The starting design was an antibody Fv that sat across loops and strands of an FHA domain-containing protein from Bacteroidales, making most of its contacts through the heavy chain (HC) and fewer through the light chain (LC). All structures and outcomes described here were computed, not measured.

Target: MIAVKCPHCHVGLKVAEGKIPLGITSFKCPKCKEPIPLSLLSEKSNHQEVDSDTILVTPVKTGIGRLTVLPDADTPEQAFPLHEGKVVIGRKSNASQATMPIITADRTMSREHICIEVKKDSKGGYKHFLTDNNSKNHTLYNNSYLENGEVVVLNDNDEIIIGRTVLRFNE

Starting design: VH: EVQLVQSGAEVKKPGESLKISCKGSGYNSDKYQDGWVRQMPGKGLEWMGIIPMETGLTRYSPSFQGQVTISADKSITTAYLQWSSLKASDTAMYYCARIYNRGGFQYWGQGTLVTVSS VL: DIVMTQTPLSSPVTLGQPASISCRSSQSLVGSNGRIYLSWLQQRPGQPPRLLIYDASNRASGVPDRFSGSGAGTDFTLKISRVEAEDVGVYYCMQSKNYPFTFGGGTKVEIK

Computed backbone of the complex, before any changes:
Amino acid sequence: MIAVKCPHCHVGLKVAEGKIPLGITSFKCPKCKEPIPLSLLSEKSNHQEVDSDTILVTPVKTGIGRLTVLPDADTPEQAFPLHEGKVVIGRKSNASQATMPIITADRTMSREHICIEVKKDSKGGYKHFLTDNNSKNHTLYNNSYLENGEVVVLNDNDEIIIGRTVLRFNE
Amino acid sequence: EVQLVQSGAEVKKPGESLKISCKGSGYNSDKYQDGWVRQMPGKGLEWMGIIPMETGLTRYSPSFQGQVTISADKSITTAYLQWSSLKASDTAMYYCARIYNRGGFQYWGQGTLVTVSS
Amino acid sequence: DIVMTQTPLSSPVTLGQPASISCRSSQSLVGSNGRIYLSWLQQRPGQPPRLLIYDASNRASGVPDRFSGSGAGTDFTLKISRVEAEDVGVYYCMQSKNYPFTFGGGTKVEIK
Repeated sequence: MIAVKCPHCHVGLKVAEGKIPLGITSFKCPKCKEPIPLSLLSEKSNHQEVDSDTILVTPVKTGIGRLTVLPDADTPEQAFPLHEGKVVIGRKSNASQATMPIITADRTMSREHICIEVKKDSKGGYKHFLTDNNSKNHTLYNNSYLENGEVVVLNDNDEIIIGRTVLRFNE
Repeated sequence: EVQLVQSGAEVKKPGESLKISCKGSGYNSDKYQDGWVRQMPGKGLEWMGIIPMETGLTRYSPSFQGQVTISADKSITTAYLQWSSLKASDTAMYYCARIYNRGGFQYWGQGTLVTVSS
Repeated sequence: DIVMTQTPLSSPVTLGQPASISCRSSQSLVGSNGRIYLSWLQQRPGQPPRLLIYDASNRASGVPDRFSGSGAGTDFTLKISRVEAEDVGVYYCMQSKNYPFTFGGGTKVEIK
């Protein structure tokens, strides 16, 4: 058992190190749901004492990642499991070349708005590279516009806005 | 130089409607977002909502969802905050603020004092 | 919602002495785009808020270098190296990573 504090909400956690799935780099806090990097366990930031408020966490592998379309008046909730390789995301239409077309009435979303490229990293996990795919109305990554040609690596719970539609990325 | 100029102070009665404005002047980039912040008398700052001028996607803080309308008119670079039916508890100072892409909310309006009393 | 916890609530300071204000977020404010979505604002009495620091440590235009910000992740500090009379007011930390954006409760800096 390794005892640590959540770096986000500071709740005490205990983790059975023998039950950590291979290929993950983080797990979700059971209280605040924010990602906790596994590197925290190795750094011995180690408040060794386990008290009655400490929560047992069994990390699980949740897949390669997923993208959730948050619902609004124009757009129903939709969920897309991600796969290794390039994923093009945009508004569904008969002419769209998107590999993950979003059902929406949001005309400010381009038909091929963003690209997410999923690659294996050297540690057996995945990295998710986000780019704007020359969209008309640009892309907000965590409330910052992507520059032309800019590539960002997605982190768990990152927010992406395309047109008037909000996407949530989770590992 | 970017400036945000808000409409003037308002004295209203409960039940009346109101629309206040925040007009931006000067140019930096088309990639910016405007927001509205409430400050009740003697209290701290509260985000009400934010709107990117380019798309008009308004996002509200939960306590303000359904209580106000935030909108924008891109052709005159103006953001709006409006109430359909004011309450005495809406008495506060209201600020607009703007963030350009890679900075903070550097630009703030002078504030619009709204007083709602019978 | 990301909760911002700010301490102290009040910071009476002798003129010319340093002041230090802490802010803690319930979630990480770091993005892969090189941003740290933490700002510090100053509100002098009777005035609108003014941006002091963005991205945790970058001074906004026109802000004196006696103001400095530090921190990463969830723990942040604003320091005033030598408090002047014009520094009296309320200071707020603020996160802008995820909506709703949220403020800390404020720290009143006053000369004792």

Numbering is sequential along each chain, and residues without an HC or LC label belong to the target. HC Leu57 rested against Ile161 and Arg164, while HC Arg59 and HC Arg102 formed salt bridges with Glu159 and Glu150, respectively. HC Gln33, HC Asn101 and LC Ser32 hydrogen-bonded to the target's backbone.

## Variant 1

HC K31H and N101V replaced a lysine lying against His138 and Tyr145 and an asparagine hydrogen-bonded to Glu147 and the Tyr145 backbone. In predicted binding, the advantage went to the starting design. The histidine added contact with Asn137, but valine offered only packing, so the lost hydrogen bonds may have mattered.

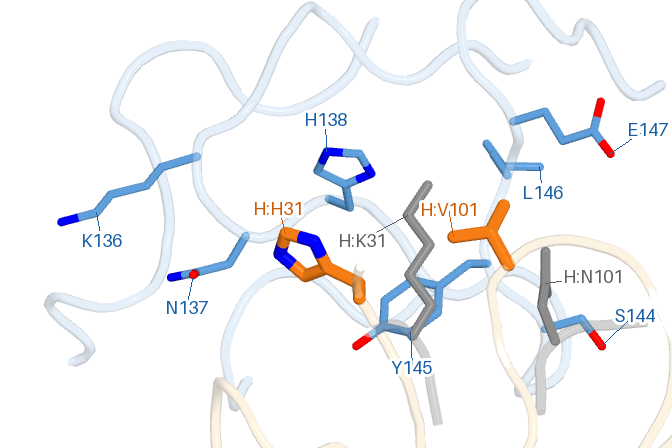
HC K31H and N101V near His138, Tyr145 and Glu147, with old side chains gray, new ones orange and target residues blue. Here and below, any dashes link polar atoms that lie close in one sampled model; the discussion ignores those that don't recur across predictions.

## Variant 2

LC Y37T and K97L changed residues that grazed Tyr141 and Ser144, and Asn142 and Asn143, respectively. Binding was expected to stay about level, and the starting design was retained. Threonine made no steady contact and leucine remained marginal, suggesting that little was at stake in this pose.

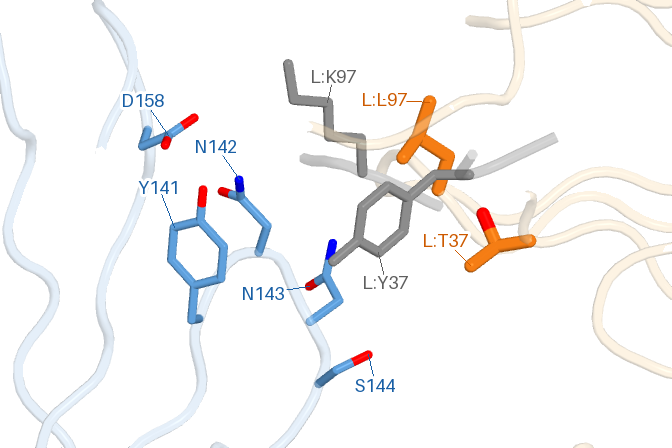
LC Y37T and K97L beside Tyr141 through Ser144.

## Variant 3

HC Y32M and P52Y altered two residues that only brushed Tyr145. The predicted outcome for binding was an improvement, and this became the working design. The methionine stayed peripheral, but HC Tyr52 packed against Leu140 and hydrogen-bonded to Asn143, while HC Asp30 gained a bond to His138. The tyrosine's ring and hydroxyl plausibly helped, although neither substitution was tested alone.

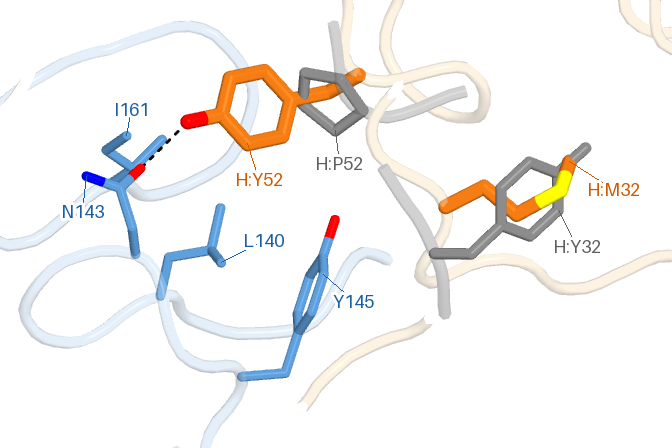
HC Y32M and P52Y near Leu140, Asn143 and Tyr145.

## Variant 4

HC Y52W and L57V exchanged that tyrosine and the leucine on Ile161 and Arg164. The computed comparison strongly favored the working design. The variant could not be placed reliably; tryptophan may have been too bulky, or valine too short.

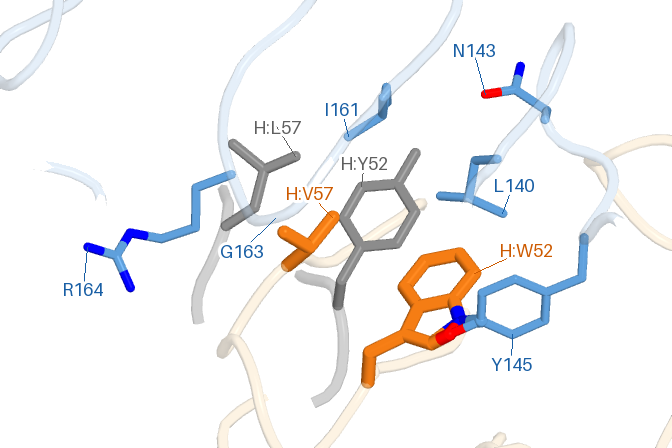
HC Y52W and L57V with Leu140, Asn143, Ile161 and Arg164.

## Variant 5

HC L57Y and R59H replaced the same leucine and the arginine paired with Glu159. Binding was expected to fall sharply. Tyrosine kept the leucine's partners, but histidine, shorter than arginine and mostly uncharged, found none. The missing salt bridge was a likely cost.

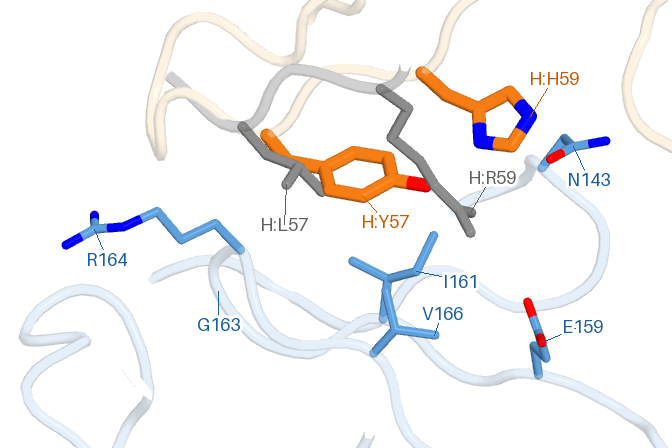
HC L57Y and R59H near Glu159, Ile161 and Arg164.

## Variant 6

HC L57D and R59V revisited those contacts with Ile161, Arg164 and Glu159. The result was a steep decline in predicted binding. No dependable pose emerged, but placing a charge by the nonpolar Ile161 and removing Glu159's partner were both plausible liabilities.

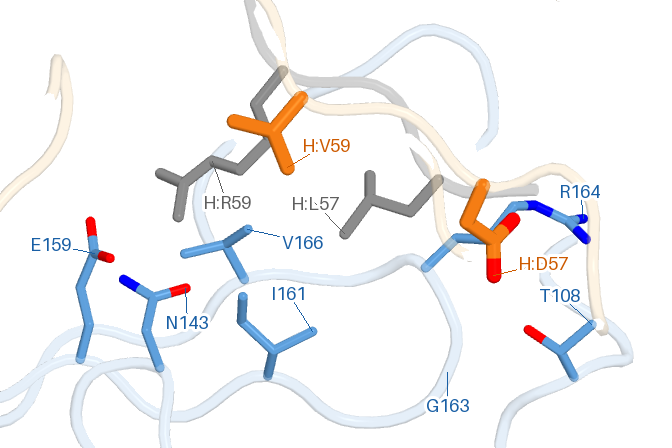
HC L57D and R59V laid onto the earlier pose, near Glu159, Ile161 and Arg164.

## Variant 7

LC Y37V and N98D came next. In the working design, LC Tyr37 now hydrogen-bonded to Ser144 and the backbone of Tyr141 and Asn142, while LC Asn98 skimmed Asn142, Asn143 and Glu159. The working design held the predicted advantage. Neither new residue kept steady contact, and HC bonds to Asn143 disappeared, suggesting a looser hold on that loop.

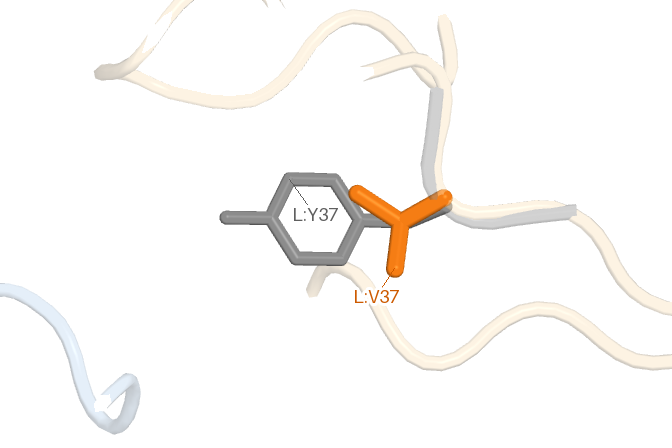
LC Y37V, with the old binder laid onto the new pose and no target residue close enough to draw.

## Variant 8

HC T55I and LC Y37T replaced a threonine touching Thr108, Asn137, Gly163 and Arg164, and the same loop-binding tyrosine. Binding was expected to decrease greatly. Isoleucine retained only Asn137 and a backbone bond to Arg164, and LC Thr37 had no stable partner. Tolerated in variant 2, LC Y37T probably cost more once the tyrosine was engaged.

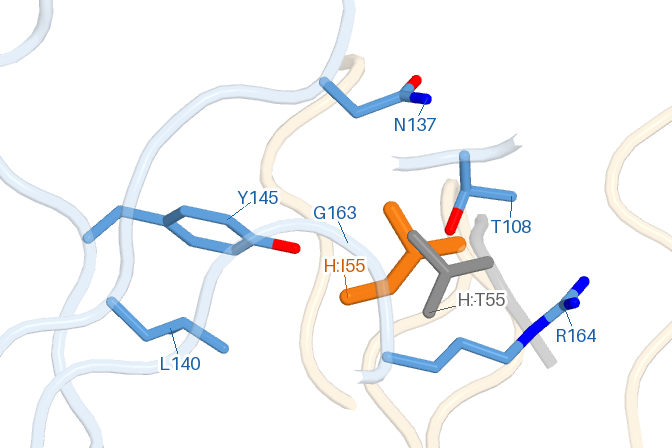
HC T55I among Thr108, Asn137, Gly163 and Arg164.

## Variant 9

HC R59S and LC Y37F removed the charge facing Glu159 and the hydroxyl facing the Tyr141–Ser144 loop. The modelled outcome was a large loss of binding. With the pose uncertain, the loss of these polar contacts was only a likely explanation.

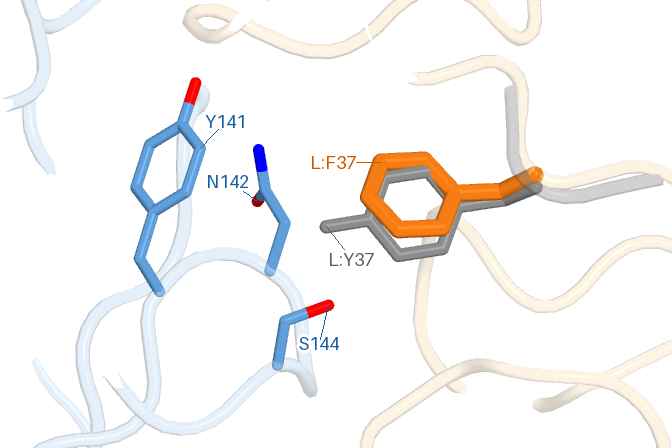
LC Y37F laid onto the earlier pose, beside Tyr141, Asn142 and Ser144.

## Variant 10

HC R102K and LC N98D changed the arginine bonded to Glu150 and the Tyr145 backbone, and the asparagine skimming Asn142, Asn143 and Glu159. Predicted binding favored the working design by a wide margin. Lysine merely leaned on Ser144, and aspartate made no lasting contact. The lost salt bridge, or new negative charge near Glu159, may have been responsible.

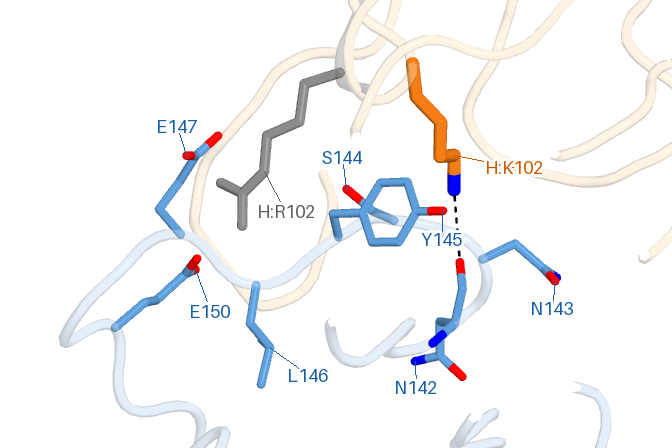
HC R102K near Ser144, Tyr145, Glu147 and Glu150.

## Variant 11

HC L57S and R102N shortened the leucine on Ile161 and Arg164 and the arginine on Glu150. Binding was expected to drop far below that of the working design. The pose was unresolved, perhaps because nonpolar packing and a salt bridge were surrendered together.

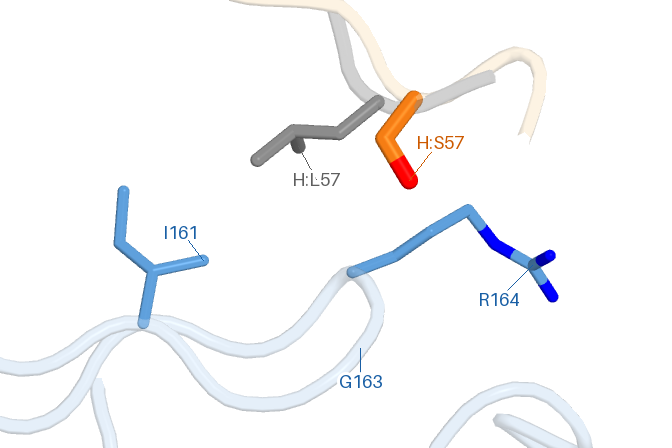
HC L57S laid onto the earlier pose, near Ile161, Gly163 and Arg164.

## Variant 12

HC L57V and LC F101W altered that leucine and a phenylalanine resting on Asn143. The outcome was a severe decline in computed binding. Both replacements kept their partners, but HC Gln33 and HC Thr55 lost hydrogen bonds, suggesting that the altered shapes disturbed their neighbors.

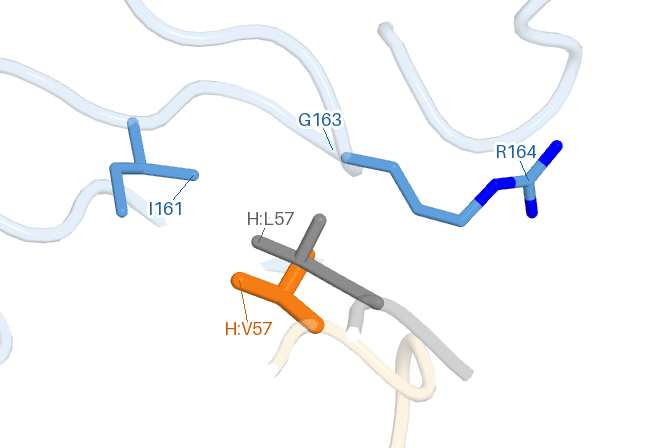
HC L57V beside Ile161, Gly163 and Arg164.

## Variant 13

LC S32F and S96T enlarged one serine hydrogen-bonded to Tyr141 and the Val153 backbone, and another grazing Asn142 and Asn143. The predicted advantage lay heavily with the working design. Phenylalanine met Tyr141 and Val152, threonine had no steady contact, and the pose shifted. The ring probably did not fit the serine's niche.

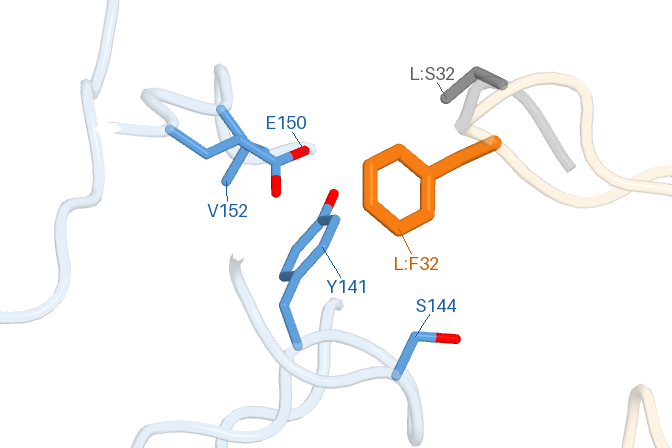
LC S32F near Tyr141 and Val152, with the old binder laid onto the new pose.

## Variant 14

HC T55V and LC S96D replaced the threonine against Thr108, Asn137 and Gly163, and the serine near Asn142 and Asn143. Binding was expected to stay roughly level, and neither substitution was kept. Valine preserved the packing and the backbone bond to Arg164, while aspartate remained peripheral. Size apparently mattered more than the hydroxyl at HC position 55.

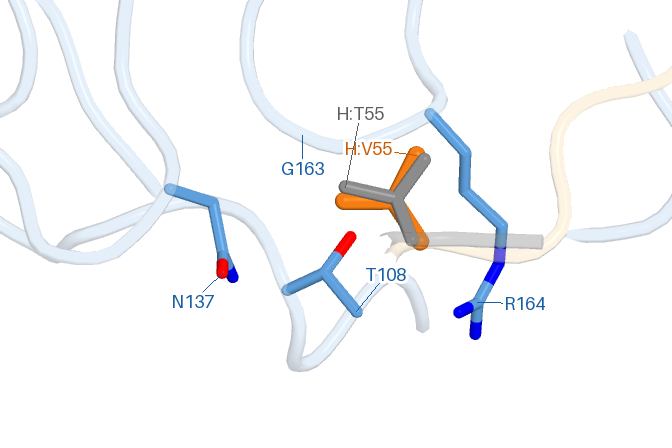
HC T55V among Thr108, Asn137, Gly163 and Arg164.

## Variant 15

HC D30R and LC S32Y changed the aspartate bonded to His138 and the serine bonded to Tyr141 and Val153. The result was a large decline in predicted binding. Arginine bonded to Asn137, tyrosine lay against Tyr141 and Val152, and the pose moved, again implicating bulk at LC position 32.

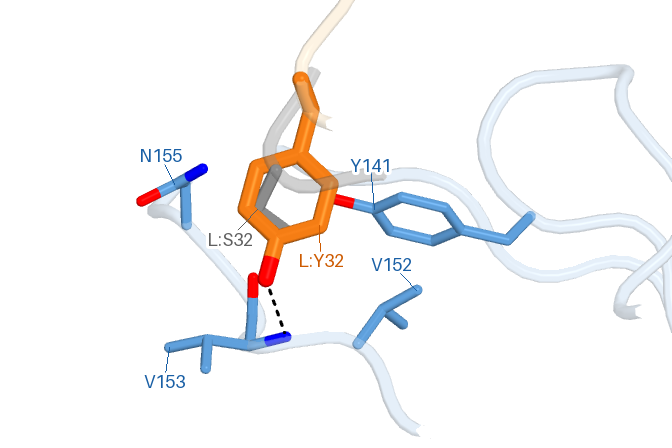
LC S32Y near Tyr141, Val152, Val153 and Asn155.

## Variant 16

LC R35K and Y37Q replaced two hydrogen-bond partners of Ser144. The working design came out ahead in modelled binding. Lysine lost steady contact and glutamine scarcely reached Ser144, suggesting that polarity without the original geometry was insufficient.

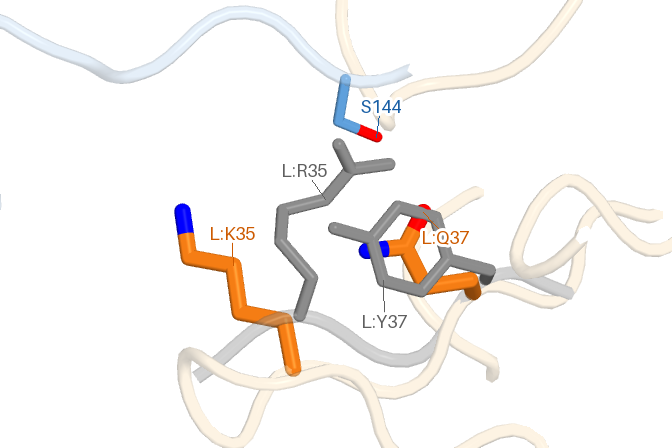
LC R35K and Y37Q near Ser144, with the old binder laid onto the new pose.

## Variant 17

HC E54L and R102K replaced a glutamate brushing Asn137 and the arginine bonded to Glu150 and the Tyr145 backbone. Binding was expected to increase, and both were carried forward. Leucine packed against Asn137 and Tyr145, and lysine formed a salt bridge with Glu147, which it had not done in variant 10. Added packing with a relocated charge pair probably explained the gain, though neither substitution was isolated.

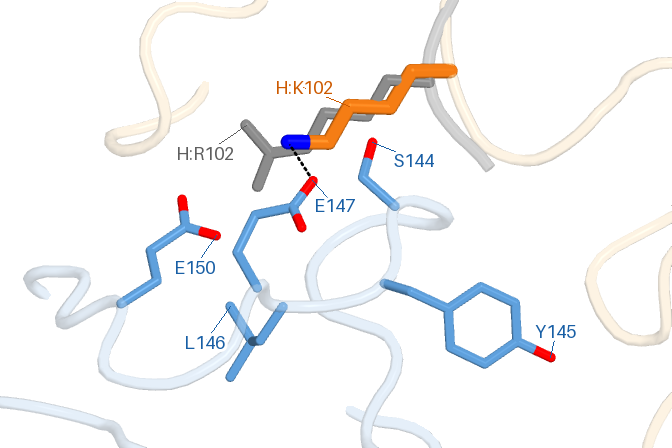
HC R102K with Tyr145, Glu147 and Glu150.

## The resulting design

Variant 17 was the best overall. It carried HC Y32M, P52Y, E54L and R102K, and was predicted to bind far better than the starting design, with a confidently modelled interface.

Final design: VH: EVQLVQSGAEVKKPGESLKISCKGSGYNSDKMQDGWVRQMPGKGLEWMGIIYMLTGLTRYSPSFQGQVTISADKSITTAYLQWSSLKASDTAMYYCARIYNKGGFQYWGQGTLVTVSS VL: DIVMTQTPLSSPVTLGQPASISCRSSQSLVGSNGRIYLSWLQQRPGQPPRLLIYDASNRASGVPDRFSGSGAGTDFTLKISRVEAEDVGVYYCMQSKNYPFTFGGGTKVEIK

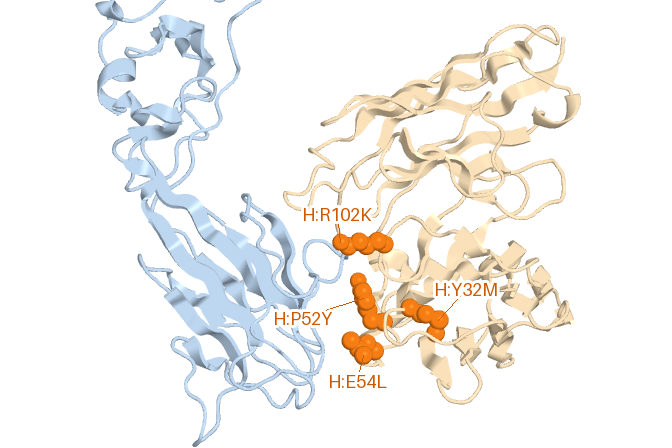
The whole final complex, with the target pale blue, the binder pale orange and side chains differing from the start as orange spheres.

The predictions favored a binder that held the Tyr141–Tyr145 loop with both chains, using tyrosines at HC 52 and LC 37 for combined packing and hydrogen bonding, supported by HC Gln33, HC Asn101 and LC Arg35. Around that loop they favored leucine at HC 54 against Tyr145, leucine at HC 57 against Ile161, and a compact threonine or valine at HC 55. Positive side chains suited the acidic patches: arginine at HC 59 for Glu159 and, depending on context, arginine or lysine at HC 102 for Glu150 or Glu147. A small, polar serine suited LC 32.

Because substitutions came in pairs, these preferences remained inferences. The predictions argued against aromatic bulk at LC 32, replacing HC Leu57 or HC Arg59, and removing LC Tyr37 once it had engaged the loop.